Sequence of the target, Fla cluster protein FlaD from an unclassified Halorubrum: MSPDTRRDDGDRRSLEGAARSAAFTELLQRQRGSRGSVGGGDDGRPYLPAVPAAPNAEHEIGEWLGSLVDVGGHFRTRDALAYYAEVGWIAPDVADALGRRLPGFDAPEDDRPFTPADHRLSLVSVVRLAAYTADRR

Sequence of the starting 76-residue minibinder: MSEFEKLLDKVEEKLKELAELGESEERKEQYEEFKELLEEVEKVYEETGNSSLVGALKDLYKMVAYFVEEVEEANQ

Predicted structure:
Amino acid sequence: MSPDTRRDDGDRRSLEGAARSAAFTELLQRQRGSRGSVGGGDDGRPYLPAVPAAPNAEHEIGEWLGSLVDVGGHFRTRDALAYYAEVGWIAPDVADALGRRLPGFDAPEDDRPFTPADHRLSLVSVVRLAAYTADRR
Amino acid sequence: MSEFEKLLDKVEEKLKELAELGESEERKEQYEEFKELLEEVEKVYEETGNSSLVGALKDLYKMVAYFVEEVEEANQ
Repeated sequence: MSPDTRRDDGDRRSLEGAARSAAFTELLQRQRGSRGSVGGGDDGRPYLPAVPAAPNAEHEIGEWLGSLVDVGGHFRTRDALAYYAEVGWIAPDVADALGRRLPGFDAPEDDRPFTPADHRLSLVSVVRLAAYTADRR
Repeated sequence: MSEFEKLLDKVEEKLKELAELGESEERKEQYEEFKELLEEVEKVYEETGNSSLVGALKDLYKMVAYFVEEVEEANQ
């Protein structure tokens, strides 16, 4: 049974389909639409414009990607990284570079779809990493 | 460990606690505590002048607030 191809094409459509489950889609719309509460600036996107080169950043990257793969496996993690690039948390080049590292992590026996809680933890990791790139060397 | 990294560790712990509650009834109280923690992080960050990090923290704030609102709508 060979549904489509491994390309699955329409990566934009694929991302939108995955993102339409639940709160994730609504988060995207609140980011782009009007909002009535805390600040509204879009300043500083993407929050992580480049993969940080510092040794401590490499450790943080390894921890973050390892935890994602432990939860969702390689494919869901790659999809999550692409989605983070779409929402402006990381640059597209960063998502590609991080995705290339995923084969280095062991896949779990059991994996599951990411929840909003998992993505909130990812944003904390993005913040940690962005601190290294903010130094403006 | 820097003060900023310690605050991020607390943010991460609180996020895990929120996920463990799983249901709606206590999340609102935990959200208010989390909001105060994020305000502390933002205050430290204003001293650095890094707009990208402030933006990321505001998005994290919105994700948690949106999650709480979604649960409340489902209960309505």

The site centered on a FlaD helix carrying nonpolar Leu121, Leu123 and Val127 between Arg120 and Arg128. Binder helix 1 lay against it, while helix 3 also reached the target's Gly44–Tyr47 loop, Trp89 and the helix around Leu27. All structures here were predicted, and all outcomes were computed from them rather than measured.

## Mutant 1

Glu12Met + Glu70Met was disfavored by the calculation against the starting design, the first template. Binder Glu12 had formed a salt bridge with target Arg128, which methionine cannot make, whereas Glu70 had only grazed FlaD. The lost bridge was the likelier cause, although the mutant could not be placed reliably.

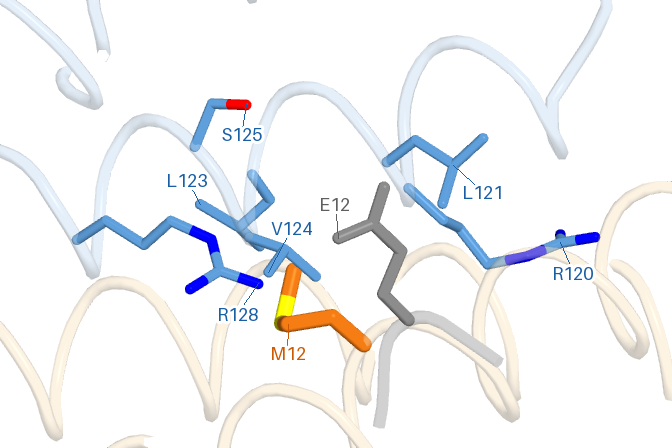
Glu12Met overlaid on the template pose near target Leu121, Val124 and Arg128, with the old side chain gray, the new one orange and target residues blue. Throughout, dashed lines are the polar contacts of just the one model drawn; the text goes by what most predictions agree on, which may be fewer bonds.

## Mutant 2

The calculation disfavored Leu8Gln + Lys16Ile + Ser51Arg + Phe67Gln. Binder Leu8 had rested on target Val127 and Arg128, Lys16 on target Leu121, and Phe67 on target Arg120. No dependable pose emerged; replacing two hydrophobic contacts with polar glutamines may have been responsible.

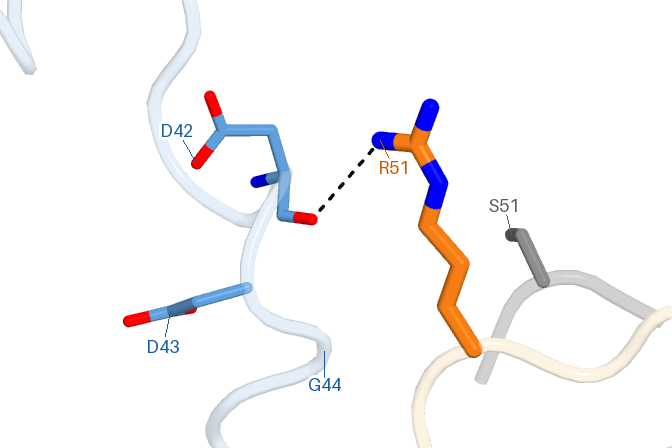
Ser51Arg beside target Asp42, Asp43 and Gly44.

## Mutant 3

Leu15Asp + Ala56Leu was disfavored, and its placement was uncertain. Aspartate put a charge where binder Leu15 had covered target Arg120 and Leu121. Leucine may also have crowded the space that the small Ala56 had occupied against target Tyr47.

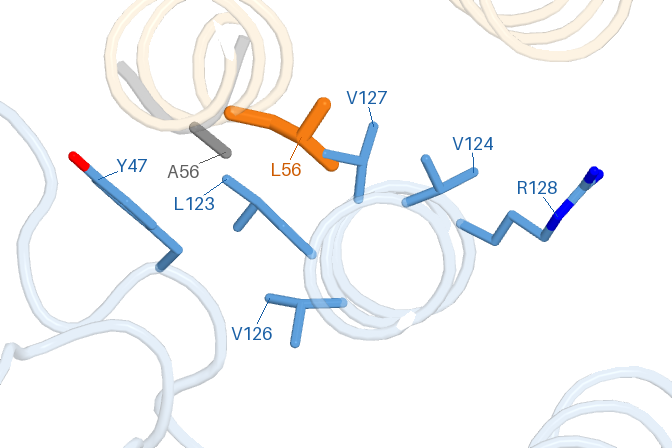
Ala56Leu overlaid on the template pose near target Tyr47, Leu123 and Val127.

## Mutant 4

Lys6Arg + Asp9Asn + Ser51Glu was favored by the calculation and became the template. Binder position 9 traded its salt bridge with target Arg128 for a hydrogen bond. Binder Arg6 made no lasting contact and Glu51 only brushed target Gly44, so the contacts did not explain the gain.

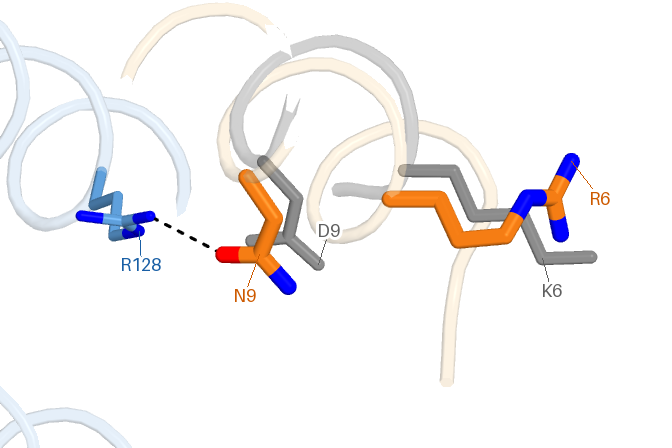
Asp9Asn + Lys6Arg with target Arg128.

## Mutant 5

Against the new template, Leu21Met + Ser24Thr + Ser52Ala was disfavored. Binder positions 21 and 24 stayed off the interface. Ala52 lay against target Gly44 and Tyr47 but lacked serine's hydrogen bond to the Gly44 backbone, suggesting that this loop suited a polar partner.

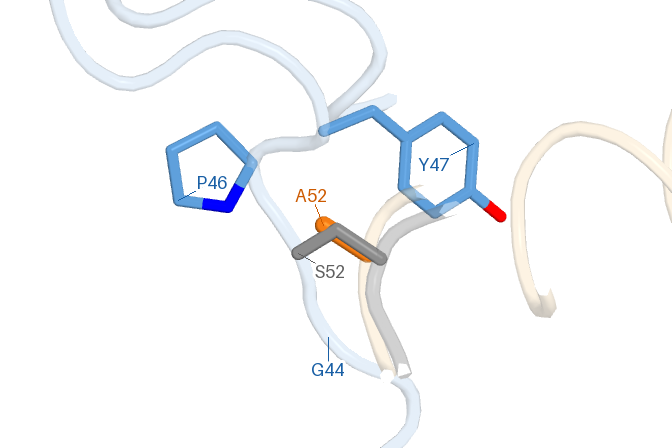
Ser52Ala beside target Gly44, Pro46 and Tyr47.

## Mutant 6

Glu12Asp + Leu53Asn + Val64Asn was strongly disfavored and gave no trustworthy pose. The shorter aspartate may have struggled to reach target Arg128. Asparagine also brought a polar group to where binder Leu53 had covered target Val127, Ala130 and Ala131. Binder Val64 had made only marginal contact.

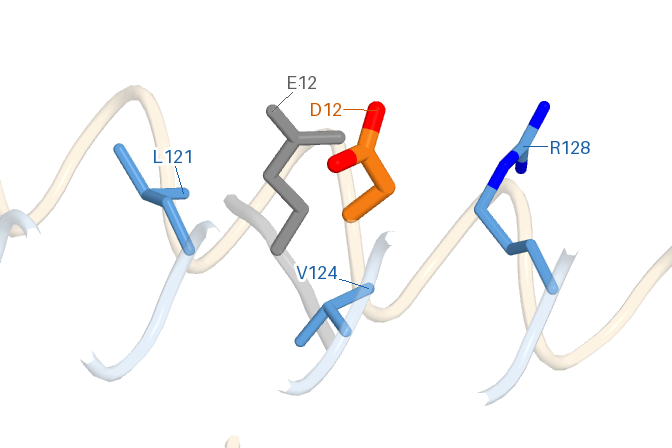
Glu12Asp near target Leu121, Val124 and Arg128.

## Mutant 7

The calculation strongly favored Glu3Arg + Phe4Pro, and both changes were carried forward. Neither position held a steady contact in template or mutant, although binder Phe4 had met target Val127 in the starting design. Proline is often tolerated in a helix's first turn, but the contacts left this gain unexplained.

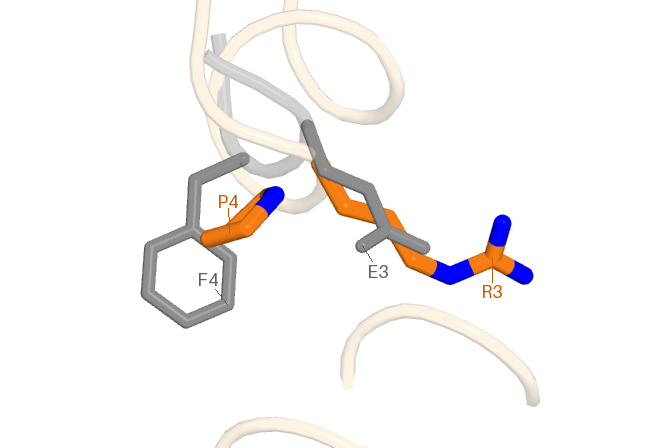
Phe4Pro + Glu3Arg, with no target residue near enough to draw.

## Mutant 8

Leu38Ile + Ser52Asn + Leu53Ala + Lys62Arg was favored and became the template. Binder Asn52 hydrogen-bonded to the backbone of target Pro46 and Tyr47, where serine in the preceding template had only leaned on the loop. These bonds plausibly helped, though no change was tested alone.

The smaller Ala53 gave up most of leucine's packing, and binder Tyr45 moved from target Val127 to Ala131. Binder Arg62 met target Gln31 but sat near the like charge of target Arg45. Binder Ile38 stayed off the interface.

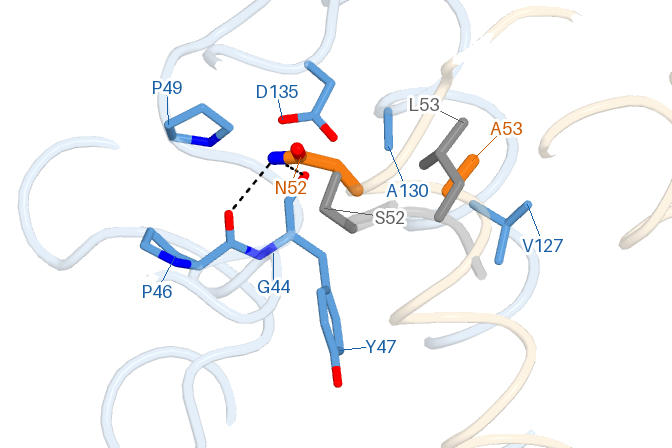
Ser52Asn + Leu53Ala near target Pro46, Tyr47, Val127 and Ala130.

## Mutant 9

Glu51Ser + Asn52Ser + Ala53Leu + Met63Ala was heavily disfavored, with no reliable placement. It removed the Asn52 amide and truncated binder Met63, which had reached target Phe24, Trp89 and Arg120. Since positions 51 to 53 merely returned to their starting residues, lost methionine packing was a reasonable suspect.

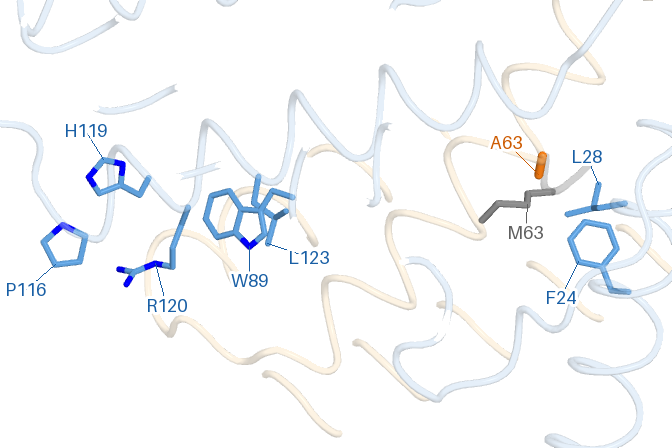
Met63Ala near target Phe24, Trp89 and Arg120.

## Mutant 10

The calculation disfavored Asn50Gln + Glu51Phe + Ala53Val by a wide margin. Binder Gln50 and Val53 only skimmed FlaD, while Phe51 lay on target Asp43 and Gly44, probably a poor setting for a hydrophobic ring. Binder Phe67 also lost its packing against target Arg120.

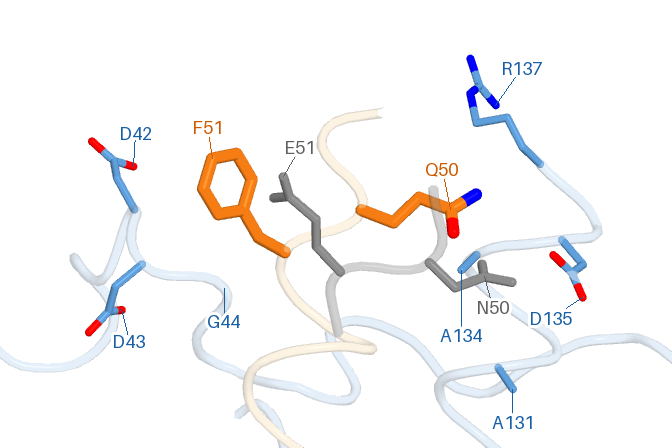
Asn50Gln + Glu51Phe near target Asp43, Gly44 and Ala134.

## Mutant 11

Glu51Gln + Ala53Val + Gly55Ala + Leu60Tyr was strongly disfavored. Binder Gly55 had made a backbone hydrogen bond to target Tyr47; alanine instead pressed against target Gly44 and Tyr47. Binder Tyr60 kept target Leu123 but exchanged Arg120 for Val124, and Val53 gained packing on target Ala130 and Ala131. The added bulk may have kept helix 3 from seating closely.

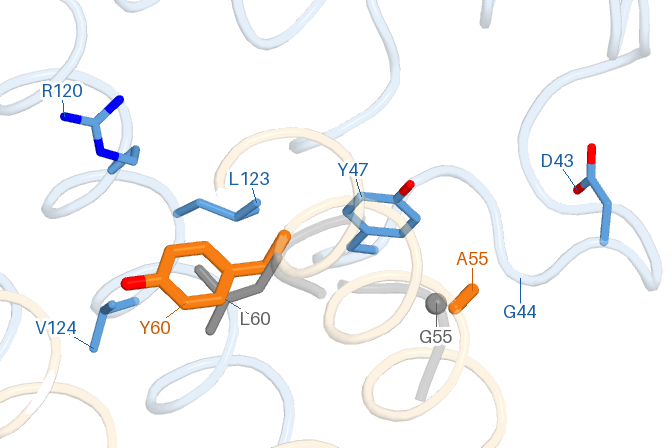
Leu60Tyr + Gly55Ala near target Tyr47, Arg120, Leu123 and Val124.

## Mutant 12

Lys16Gly + Asn52Tyr + Asp59Gly + Met63Lys was sharply disfavored and could not be positioned with confidence. Binder Asp59 had formed a salt bridge with target Arg45 and a hydrogen bond with target Tyr47. Its carboxylate and the Asn52 amide were now gone, and a charge replaced the methionine facing target Phe24 and Trp89. The glycines may also have loosened the binder's helices.

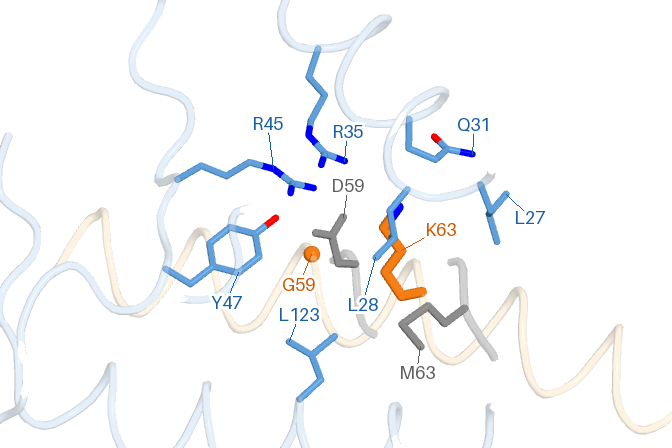
Met63Lys + Asp59Gly overlaid on the template pose near target Leu27, Arg45 and Tyr47.

## Mutant 13

The calculation strongly disfavored Leu57Asp + Arg62Gln + Phe67Met. Binder Leu57 had contacted target Val127, where burying a carboxylate would probably be costly. The side chains meeting target Gln31 and Arg120 changed too, and without a credible pose the effects could not be separated.

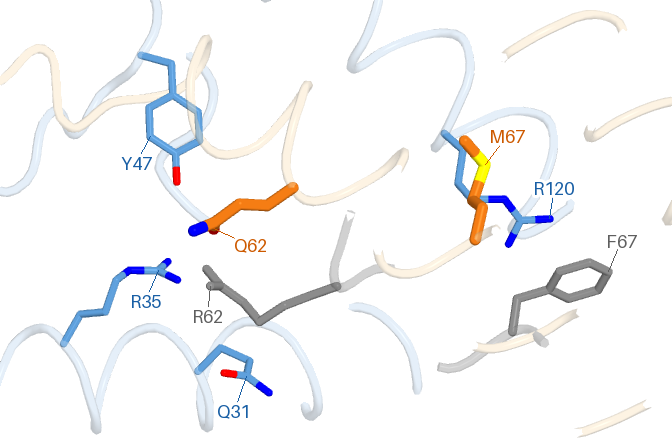
Arg62Gln + Phe67Met overlaid on the template pose near target Gln31 and Arg120.

## Mutant 14

Asn9Asp + Glu23Pro + Glu51Thr came out about level with the template, which was kept. Binder Asp9 restored the salt bridge to target Arg128, while Pro23 and Thr51 made little or no contact. Either a charged or a neutral partner for that arginine seemed acceptable at position 9.

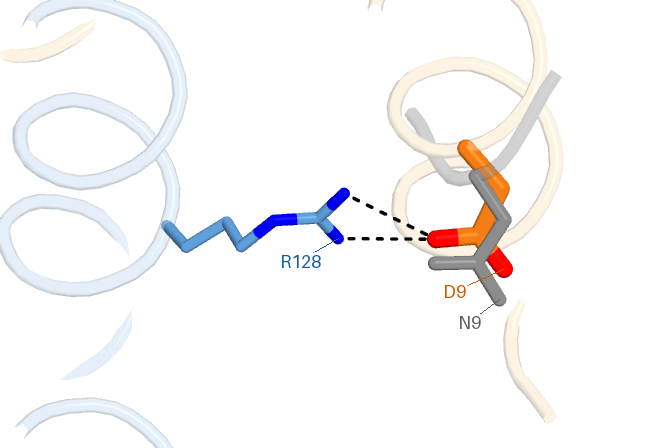
Asn9Asp beside target Arg128.

## Mutant 15

Val11Ser + Glu12Phe + Met63Leu + Phe67Tyr was heavily disfavored. Binder Phe12 replaced a salt bridge with packing on target Val124, Val127 and Arg128. Binder Leu63 and Tyr67 both kept target Arg120, but the branched leucine missed target Phe24 and Trp89. Binder Leu8 and Leu15 lost contacts too, and new packing along helix 3 apparently did not compensate.

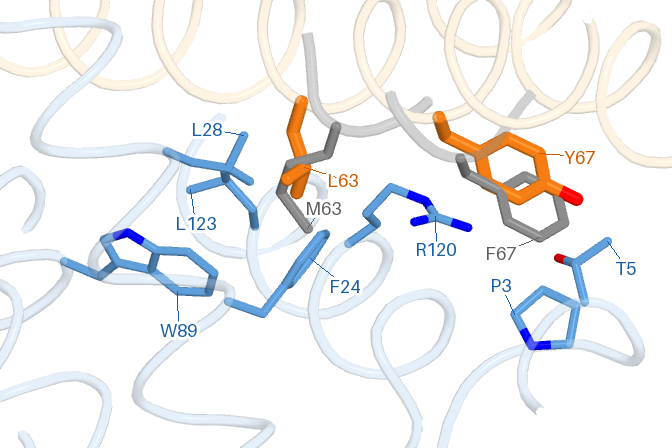
Met63Leu + Phe67Tyr near target Phe24, Trp89 and Arg120.

## Mutant 16

The calculation disfavored Asn50Lys + Phe67Leu by a large margin. Binder Lys50 hydrogen-bonded to the backbone of target Ala130 and Thr133, while Leu67 lost hold of target Arg120. The binder shifted, bringing its Glu33, Phe34 and Leu37 onto that arginine and breaking the contacts of its Leu8 and Asn9 around target Arg128.

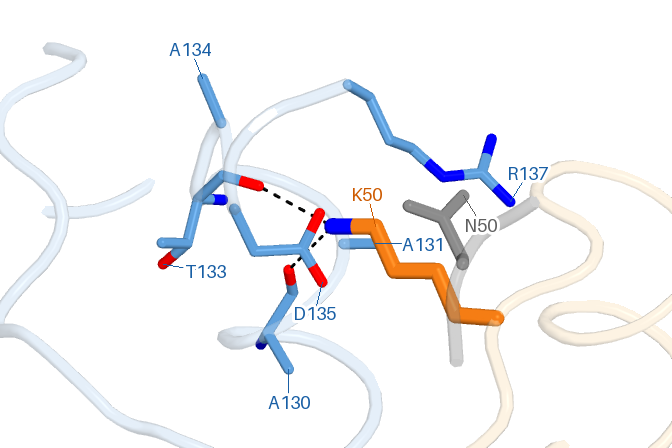
Asn50Lys near target Ala130, Thr133 and Ala134.

## Mutant 17

Lys28Leu + Asn50Lys + Val71Ile was strongly disfavored. Binder positions 28 and 71 had no steady contact, and Lys50 only grazed the target's last residues. A similar shift appeared with binder Phe67 intact, pointing to the shared Asn50Lys as its likely cause.

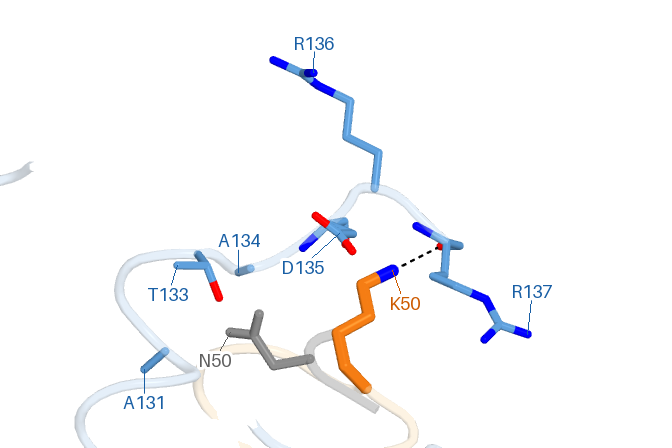
Asn50Lys near target Asp135, Arg136 and Arg137.

## Mutant 18

Tyr45Gln + Gly49Thr + Ala56Tyr + Asp59Gln was sharply disfavored, leaving the pose uncertain. Binder Gln59 could not form a salt bridge with target Arg45, and Tyr56 probably crowded target Tyr47. The binder also lost the ring that had rested on target Ala131.

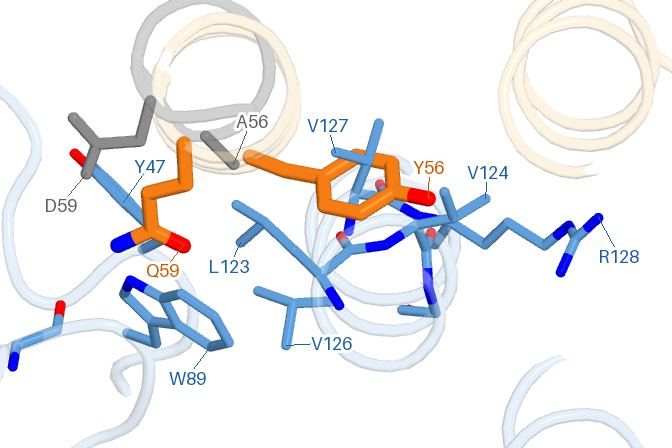
Asp59Gln + Ala56Tyr overlaid on the template pose near target Tyr47, Leu123 and Val127.

## Mutant 19

The calculation strongly disfavored Met1Ser + Lys28Leu and found no dependable pose. Neither binder position had been in steady contact with FlaD, so the interface offered no explanation.

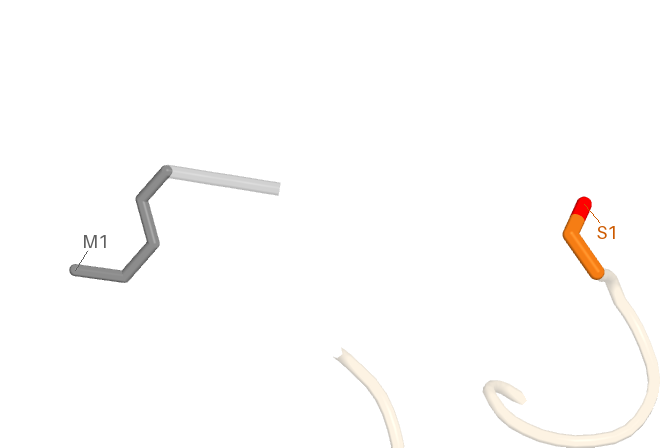
Met1Ser overlaid on the template pose, with no target residue near enough to draw.

## The resulting design

Mutant 8 was the best overall and was strongly favored over the start. It carried Glu3Arg + Phe4Pro + Lys6Arg + Asp9Asn + Leu38Ile + Ser51Glu + Ser52Asn + Leu53Ala + Lys62Arg, and its interface was predicted with confidence.

Its sequence: MSRPERLLNKVEEKLKELAELGESEERKEQYEEFKELIEEVEKVYEETGNENAVGALKDLYRMVAYFVEEVEEANQ

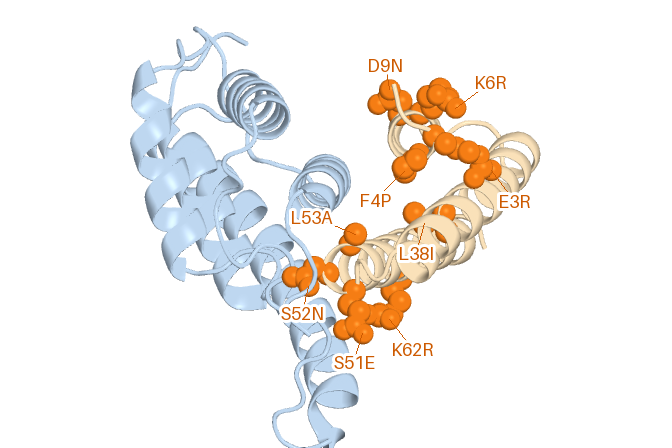
The final complex, with the target pale blue, the binder pale orange and side chains that differ from the start as orange spheres.

Because changes came in groups, the preferences at single positions were inferences. On binder helix 1, the predictions favored leucines at 8 and 15 against the target's Arg120–Arg128 stretch, with Glu12 and either Asn9 or Asp9 engaging target Arg128. The pair Arg3 and Pro4 was also favored, without a visible interface role.

On helix 3, they favored hydrogen bonding from Asn52, small residues at 55 and 56, and an acidic Asp59, all around target Tyr47. Hydrophobic Leu57, Leu60 and Phe67 covered the main target helix, and the long, flexible Met63 reached target Phe24 and Trp89. The predictions disfavored mutants that put polar groups at these hydrophobic positions, added bulk at 55, 56 or 60, removed the salt bridges from 12 or 59, or placed lysine at 50.